Edits to a minibinder against the transcriptional regulator MntR

Target, MntR from Sutterella sp. AM11-39: MSFASNPLIQQGTTTDHNGLTAIQADYLEIIYEELLVNGSARGCAIAKAANVTRSTVTSTMRALKEMGFIHYEPYGTITLTEKGLSTAKDLRRRRQAIEAFFTDIFGTPPQIARELADMNKHGAPDKMVSSLQRLTRFIRAHKDEWLAWERQEASEKPHA

Starting binder, 64 residues: MTEEERERKRRLFELVRRDKKILQGFLREYEEARKNGGDEEEIREFGRDVSELFRNTLRAIEAL

Folding the sequences together gives this model.
């Protein structure tokens, strides 16, 4: 599950339409998952899930609080604002769609697919994600034909 | 199914197969770099290359 040590995520100034960097988007989704799985989100649990120090978690939570995504107090639990919840749900939907594309269509190893999805979830437009979901469903519905198509190409490799 | 639907499906399969092959090339380099504690620049370049490919693939699919 954890992807906090994702080497593909670059530290940078690139933000999405909500003003989130890729790293901030990762933390917001981690908070959401903690709330879904454990009913609560605490800084120590997030630090463990993200494989980072508590001080790193504290600085990121402060930024997310100032941006209006979470309610956060030291030593308290973390909760999502309405803006935070809506954004986290959207990030999870985007990540899952992109991840499924890499695993099901491109045959990418699961860990790599998750890392690529985390890298791209915050920047992909809604229309692209919807098209990706439709594409993935289409390929799944025609999986035998798709596999046969790929098999045919492999047997036609150049001899030189 | 109609001839138009068959042709669109064929185009889709060709596009996905082409880009999958490109990704497989990048992925080999990444897995080697990751396994060996590899060159940080190679890892970043893989990320940029795959992100560009992914976005181009999606853009091309939208045009179908």
């Amino acid at each position: 599950m954890s992807f906090a040590s994702n080497p593909l995520i670059q530290q940078g100034t690139t933000t999405d339409h909500n003003g989130l960097t890729a790293i901030q988007a990762d933390y917001l989704e981690i908070i959401y998952e903690e709330l879904l799985v454990n009913g609560s989100a605490r800084g120590c649990a997030i630090a463990k899930a993200a494989n980072v120090t508590r001080s790193t978690v504290t600085s990121t939570m402060r930024a997310l609080k100032e941006m209006g995504f979470i309610h956060y107090e030291p030593y308290g639990t973390i909760t999502l604002t309405e803006k935070g919840l809506s954004t986290a749900k959207d990030l999870r939907r985007r990540r899952q769609a992109i991840e499924a594309f890499f695993t099901d269509i491109f045959g990418t190893p699961p860990q790599i697919a998750r890392e690529l999805a985390d890298m791209n979830k915050h920047g992909a437009p809604d229309k692209m994600v919807s098209s990706l979901q439709r594409l993935t469903r289409f390929i799944r519905a025609h999986k035998d034909e798709w596999l046969a198509w790929e098999r045919q190409e492999a047997s036609e490799k150049p001899h030189a | 199914m109609t001839e138009e639907e068959r042709e669109r499906k064929r185009r889709l399969f060709e596009l996905v197969r082409r880009d999958k092959k490109i990704l497989q090339g990048f992925l080999r380099e990444y897995e080697e770099a990751r396994k060996n504690g590899g060159d940080e620049e190679e890892i970043r370049e893989f990320g940029r290359d795959v992100s560009e490919l992914f976005r181009n693939t999606l853009r091309a699919i939208e045009a179908l």

The site was a largely helical surface of the target. Binder helix 1 lay along target Phe138, Trp146 and Trp149 and the glutamates beside them, while helix 2 covered a hydrophobic patch around target Phe102, Leu116 and Leu132. All structures and binding effects here were predicted by computation, and none was measured.

1. The first step put glutamate in place of Lys9 and leucine in place of Phe13, on binder helix 1. Lys9 had formed a salt bridge with target Glu145, and Phe13 had rested against target Ile139, Glu145, Trp146 and Trp149. The mutant's predicted binding was diminished. The bridge disappeared, and Leu13 kept the tryptophans but traded Ile139 and Glu145 for target Phe138. Charge repulsion or the missing ring could have been responsible. The starting design remained the current lead.

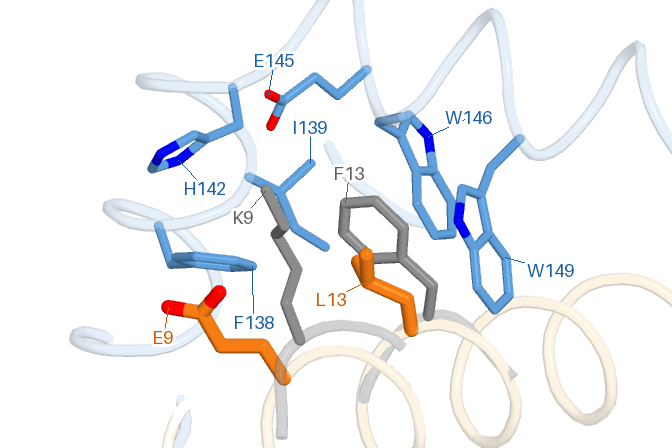
Glutamate in place of Lys9 and leucine in place of Phe13, with old side chains gray, new ones orange, and target residues including Phe138, Glu145 and Trp146 blue. Dashes in these pictures mark polar contacts in a single prediction; some don't hold up in repeat predictions, and the text doesn't count them.

2. Threonine went in place of Ser51, a helix 2 residue that had grazed target Met119 and Asn120. In this binder, the edit did not appreciably alter computed binding. Thr51 hydrogen-bonded to Asn120, but contacts with target Trp149 and Leu8 lapsed elsewhere, perhaps offsetting the gain. The edit was not kept.

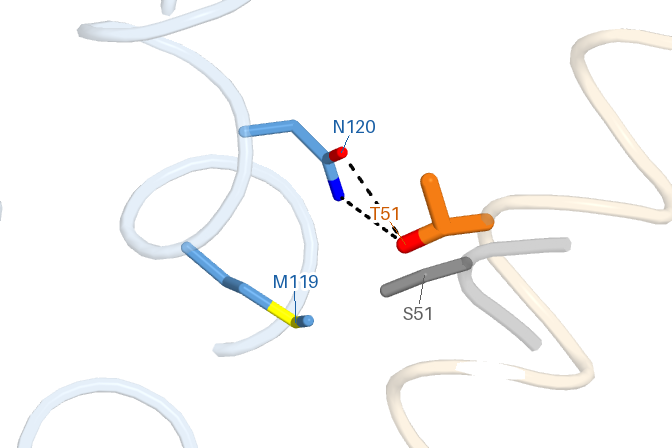
Threonine in place of Ser51, beside target Met119 and Asn120.

3. Helix 2 received lysine in place of Arg44 and aspartate in place of Gly47. Arg44 had brushed target Gln10, and Gly47 target Leu8 and Met119. With these edits, modelled binding came out weaker than for the current lead. Neither new residue found a firm partner, and binder Ile43 and Phe46 lost target Pro7 and Leu8. A carboxylate may have been unwelcome beside these nonpolar residues, although its effect was not isolated.

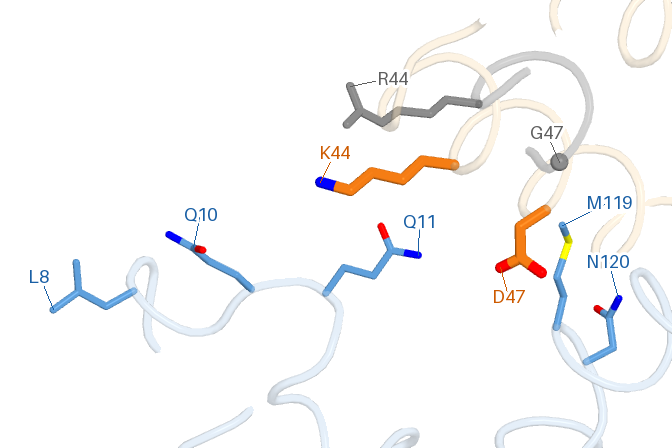
Aspartate in place of Gly47 and lysine in place of Arg44, with target Leu8, Gln10 and Met119.

4. This step put tyrosine in place of Lys9, which had touched target Phe138 and Glu145, and aspartate in place of Glu14, which had touched target Trp149. With both in place, the binder was predicted to underperform the current lead. Tyr9 kept only Phe138, while Asp14 added a hydrogen bond to Trp149. The salt bridge to Glu145 was gone, but the contacts did not establish that as the cause.

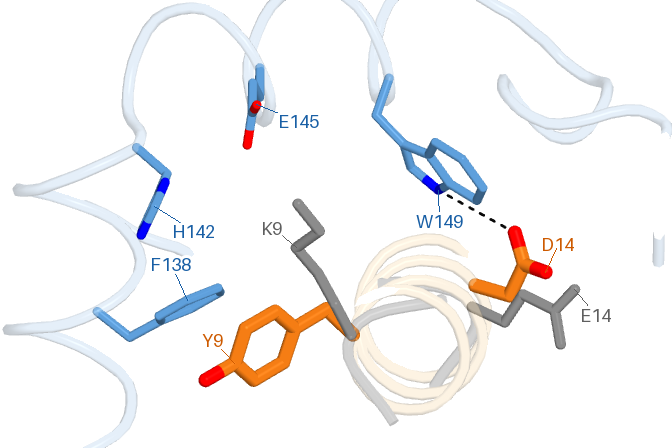
Tyrosine in place of Lys9 and aspartate in place of Glu14, with target Phe138, Glu145 and Trp149.

5. Isoleucine went in place of Phe13, whose ring had sat among target Ile139, Glu145, Trp146 and Trp149. In the modelled complex, this was an affinity-reducing change. Ile13 held only Trp146. A shorter, beta-branched side chain apparently could not span the surface that the flat ring had covered.

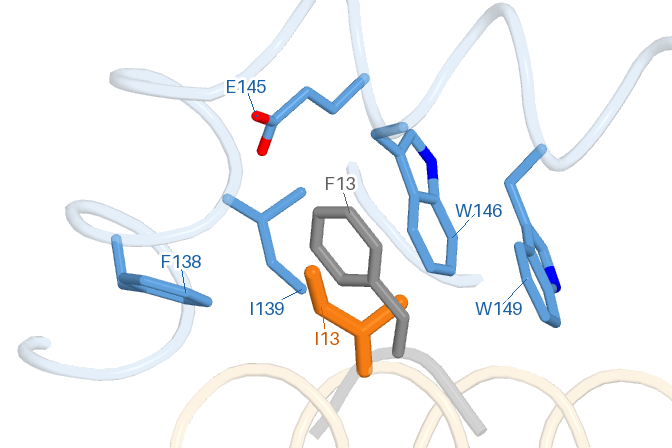
Isoleucine in place of Phe13, with target Ile139, Glu145, Trp146 and Trp149.

6. Phenylalanine went in place of Gly47, which had made only glancing contact with target Leu8 and Met119. The mutant's predicted binding was enhanced. Phe47 lay against target Leu8, Glu115, Leu116 and Met119. The ring probably filled space that glycine had left empty, burying enough nonpolar surface to outweigh contacts lost by binder Leu23 and Phe46. This design became the current lead.

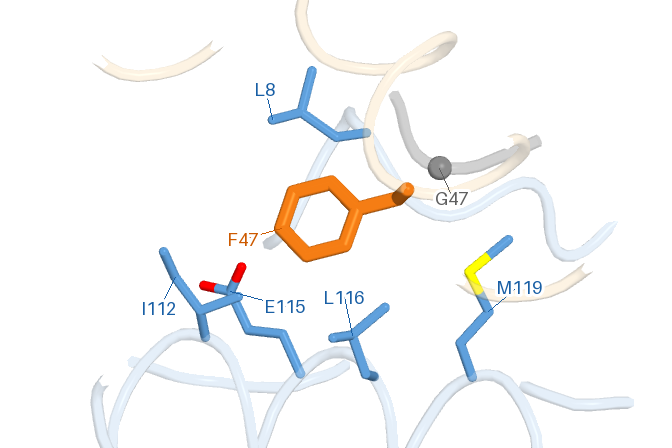
Phenylalanine in place of Gly47, with target Leu8, Glu115, Leu116 and Met119.

7. Lysine went in place of Glu40, on helix 2, which had scarcely reached target Pro7. In this binder, the edit left computed binding essentially unaltered. Lys40 leaned on target Leu8, but the tolerance of a charge reversal suggested a peripheral position. Glu40 stayed.

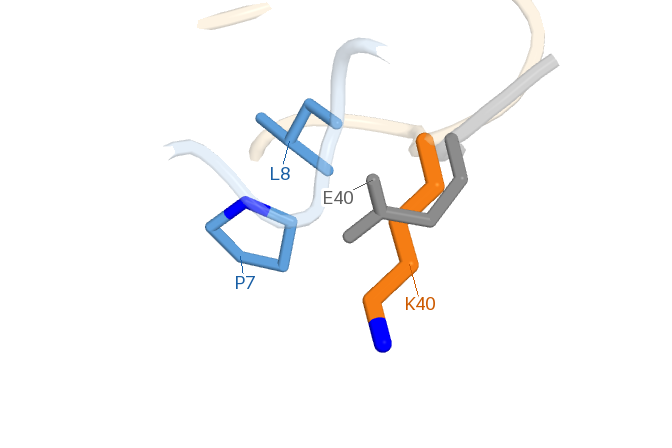
Lysine in place of Glu40, near target Pro7 and Leu8.

8. Tyrosine went in place of Arg17, on helix 1. The arginine had lain along target Trp146 and Trp149, with a hydrogen bond to the latter's backbone and a salt bridge to target Glu153. With tyrosine, predicted binding came out about equal to that of the current lead. Tyr17 met target Trp146, Glu150 and Glu153 and hydrogen-bonded to the backbone of target Ala154. One set of interactions seemed to compensate for the other, and Arg17 was retained.

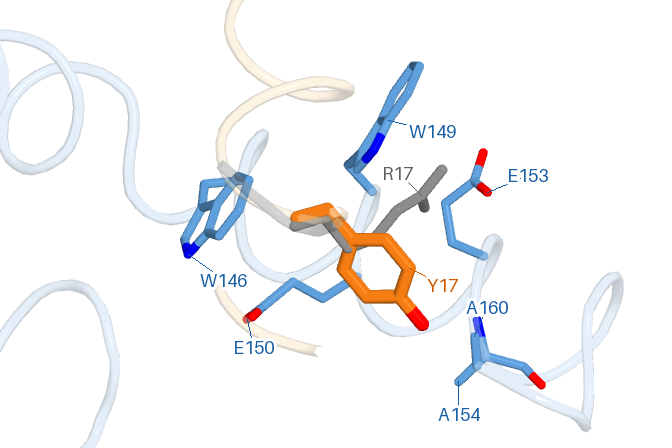
Tyrosine in place of Arg17, with target Trp146, Trp149, Glu153 and Ala154.

9. The edits were glutamine in place of Glu14 and leucine in place of Phe47. Glu14 had only skimmed target Trp149, whereas Phe47 had covered target Leu8, Glu115, Leu116 and Met119. With both in place, the binder underperformed the current lead in the prediction. Gln14 settled onto Trp149, but Leu47 reached only Leu116 and Met119. Reduced coverage at position 47 was the likelier cause, though the edits were not separated.

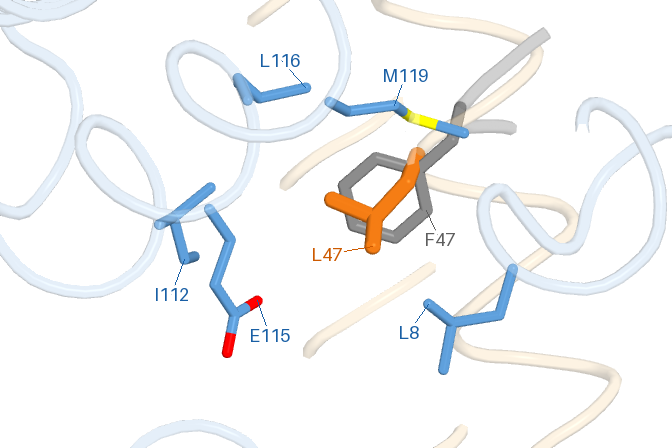
Leucine in place of Phe47, with target Leu8, Glu115, Leu116 and Met119.

10. Glutamine went in place of both Leu27, on helix 1, and Ile43, on helix 2. Leu27 had rested on target Pro109, while Ile43 had no consistent target partner. For the complex, the pair was computed to be affinity-reducing. Both glutamines made only marginal contact, and binder Tyr30 lost target Ile112. Polar amides may have weakened hydrophobic packing, either against the target or within the binder.

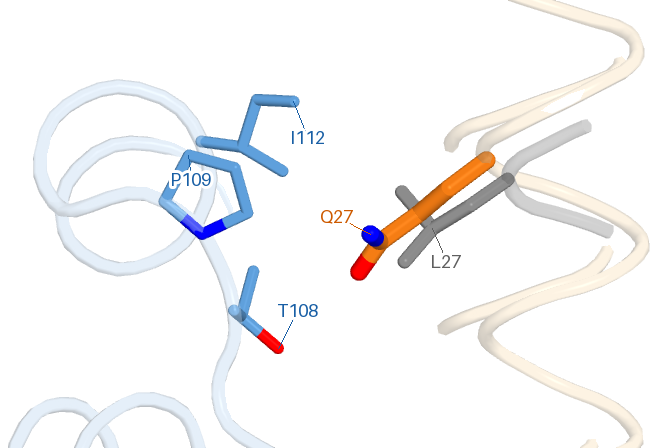
Glutamine in place of Leu27, with target Thr108, Pro109 and Ile112.

11. This step put leucine in place of Val16 and methionine in place of Leu58. Val16, on helix 1, had touched target Ile139 and Trp146, and Leu58, on helix 2, target Met128 and Leu132. The mutant showed enhanced binding in the prediction. Those contacts persisted, with Leu16 adding target Ile105 and Met58 adding target Ser131, although binder Arg55 and Ile61 lost partners. Longer nonpolar side chains plausibly fitted the site more fully, but neither edit could be credited alone. Both were carried into the current lead.

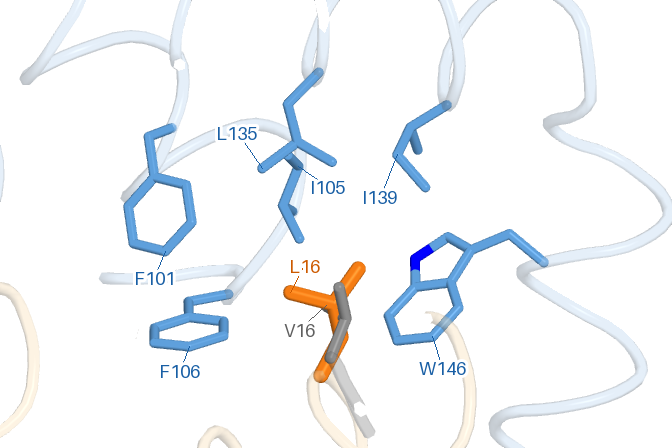
Leucine in place of Val16, with target Ile105, Ile139 and Trp146.

12. Threonine went in place of Lys9 and arginine in place of Glu14. Lys9 had touched target Phe138 and paired with target Glu145, and Glu14 had grazed target Trp149. In this binder, the edits made little difference to predicted binding and were not kept. Thr9 retained Phe138 without the salt bridge, and Arg14 stayed at the fringe of Trp149. The bridge therefore seemed dispensable, at least in this combination.

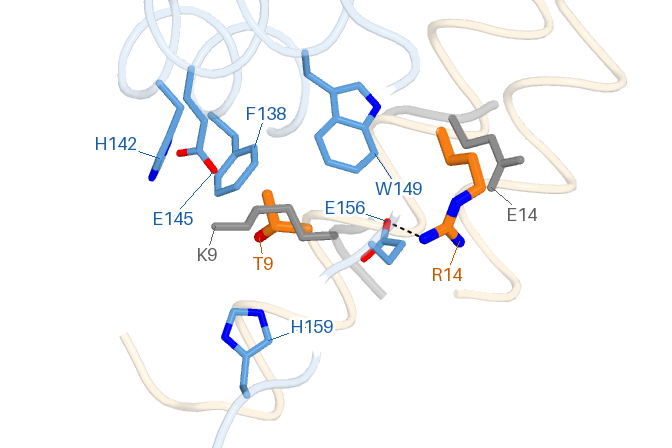
Threonine in place of Lys9 and arginine in place of Glu14, with target Phe138, Glu145 and Trp149.

13. Tyrosine went in place of Glu14, which had lightly touched target Trp149. With this edit, computed binding came out level with the current lead. Tyr14 lay against target Trp149 and Pro158, but this edge was perhaps too exposed for extra contact to matter. Glu14 remained.

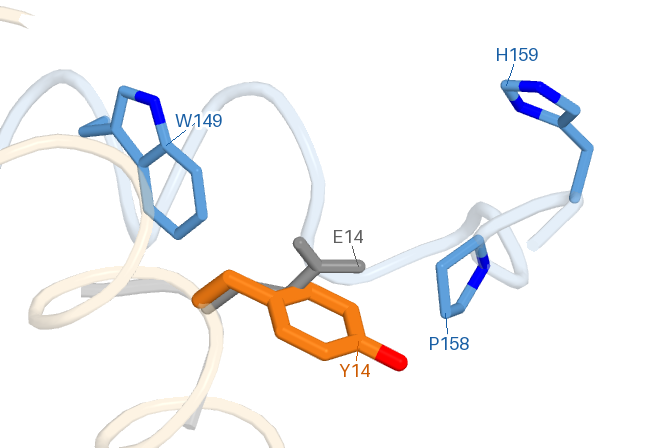
Tyrosine in place of Glu14, with target Trp149, Pro158 and His159.

14. Lysine went in place of Arg10, a helix 1 residue that had leaned on target Trp149. With it in place, the binder was predicted to match the current lead. Lys10 made the same contact, so either long, positive side chain appeared to serve. Arg10 was kept.

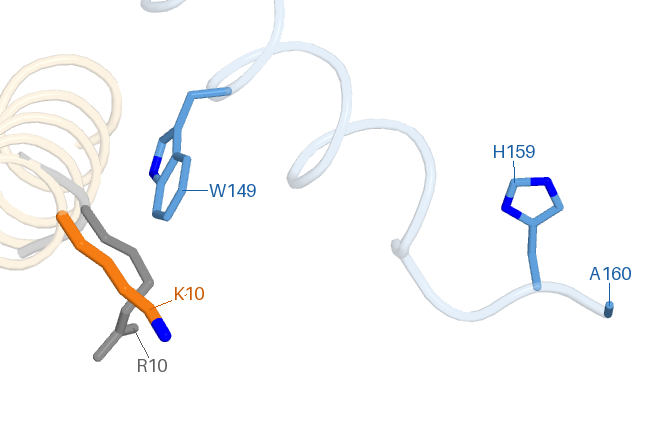
Lysine in place of Arg10, with target Trp149, His159 and Ala160.

15. Alanine went in place of Leu27, which in the current lead had nestled against target Pro109 and Ile112. In the modelled complex, this was a strongly affinity-reducing change. Ala27 lost Pro109 and hardly reached Ile112. A methyl group was probably too small to cover this nonpolar spot, and the single edit marked Leu27 as an important anchor.

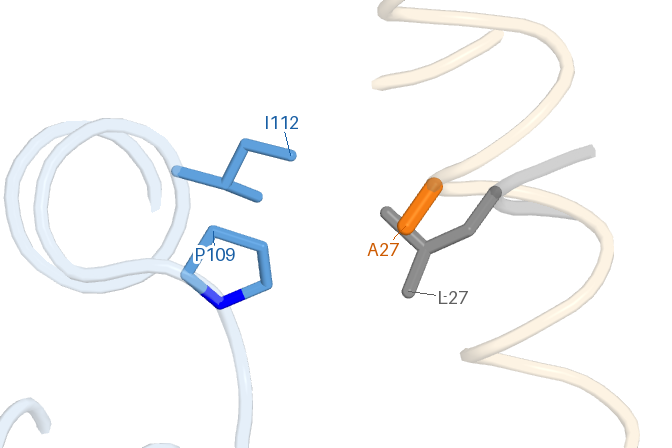
Alanine in place of Leu27, with target Pro109 and Ile112.

16. The edits were lysine in place of Arg17 and tyrosine in place of Phe54. Arg17 had spanned target Trp146, Trp149, Glu150 and Glu153. Phe54, on helix 2, had occupied a pocket of target Ile98, Phe101, Phe102, Asn120, Met128 and Leu132. The mutant's predicted binding was preserved. Tyr54 kept the whole pocket, which seemed to accommodate the hydroxyl, while Lys17 held only Trp149. Neither edit was adopted.

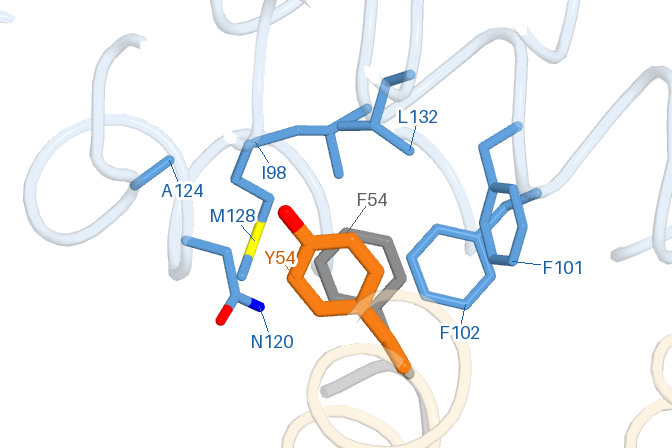
Tyrosine in place of Phe54, with target Ile98, Phe101, Phe102 and Asn120.

17. Histidine went in place of Lys20 and isoleucine in place of Phe54. Lys20, on helix 1, had touched target Phe106 and formed a salt bridge with target Glu150, and Phe54 had filled the pocket beside target Phe101 and Phe102. In this binder, the edits sharply reduced predicted binding. The binder could not be placed reliably, so no new contacts could be read. Loss of the pocket's ring, the charge pair or both may have been responsible.

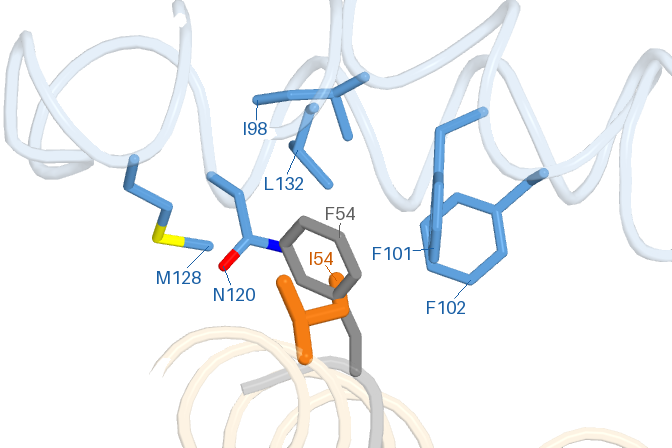
Isoleucine in place of Phe54, with target Ile98, Phe101, Phe102 and Leu132.

18. This step put arginine in place of Lys20, the partner of target Phe106 and Glu150, and tyrosine in place of Arg55, which had brushed target Asn120 from helix 2. With these edits, modelled binding came out about equal to that of the current lead. Arg20 kept the salt bridge and added a hydrogen bond to the Phe106 backbone. Tyr55 hydrogen-bonded to Asn120 and met target Met128, while binder Arg17 lost target Trp146. The contacts did not clearly explain the lack of gain, and the pair was set aside.

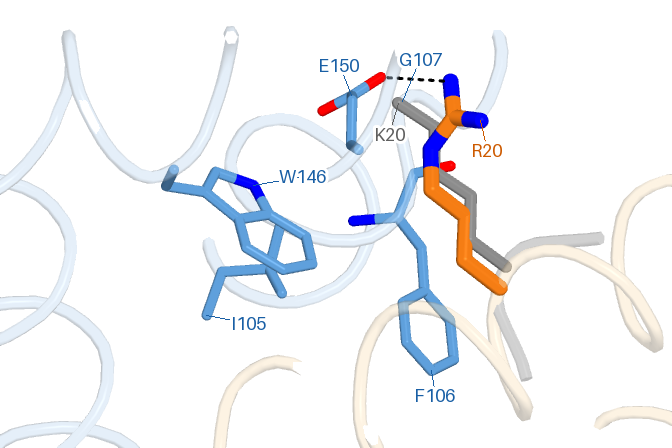
Arginine in place of Lys20, with target Phe106, Gly107 and Glu150.

19. Helix 2 received tyrosine in place of Arg55 and methionine in place of Glu62. Arg55 had sat loosely by target Asn120, and Glu62 by target Lys127 and Ser131. With both in place, the binder was predicted to outperform the current lead. Tyr55 hydrogen-bonded to Asn120 and covered target Ala124 and Met128, while Met62 lay along Lys127, Met128 and Ser131. The two probably extended the buried surface around Met128. Tyr55 had brought no net gain alongside Arg20, which pointed to Met62 or the combination, though neither was tested alone. Both edits were kept.

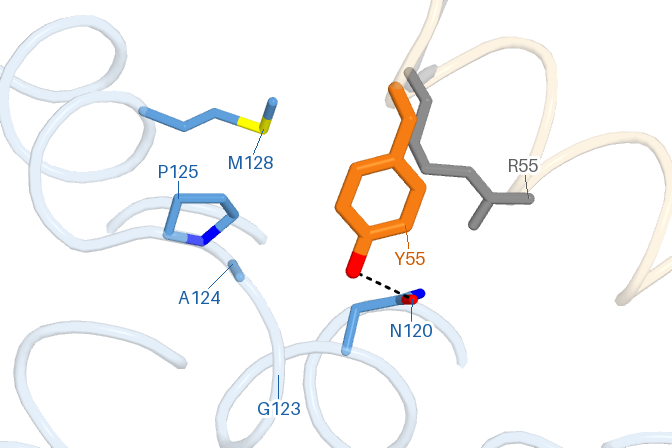
Tyrosine in place of Arg55, with target Asn120, Ala124 and Met128.

The design from step 19 was the best overall and was predicted to bind far better than the start. It carried Leu16, Phe47, Tyr55, Met58 and Met62, and its interface was modelled with confidence.

Final binder: MTEEERERKRRLFELLRRDKKILQGFLREYEEARKNGGDEEEIREFFRDVSELFYNTMRAIMAL

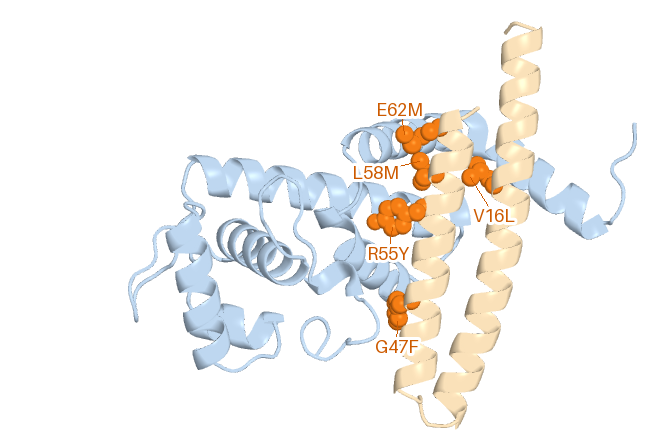
The whole final complex, with the target pale blue, the binder pale orange, and side chains that differ from the start as orange spheres.

The predictions favored large nonpolar side chains along both binder helices. On helix 1, they favored phenylalanine at 13 against target Trp146 and Trp149, and leucine at 27 against target Pro109. On helix 2, they favored phenylalanine at 47 over target Leu116 and Met119, and accepted either phenylalanine or tyrosine at 54 in the pocket beside target Phe101 and Phe102. Binder Leu16 with Met58, and Tyr55 with Met62, helped as pairs. Lysine or arginine at binder position 20 suited target Glu150, while positions 10, 14, 17, 40 and 51 tolerated substitutions without benefit, even when a new contact or hydrogen bond appeared.

The predictions most clearly disfavored shrinking an anchor, as with isoleucine at 13 or alanine at 27. On the weaker evidence of paired edits, they also argued against aspartate or leucine at 47, glutamate or tyrosine at 9, glutamines at 27 and 43, and especially histidine at 20 together with isoleucine at 54.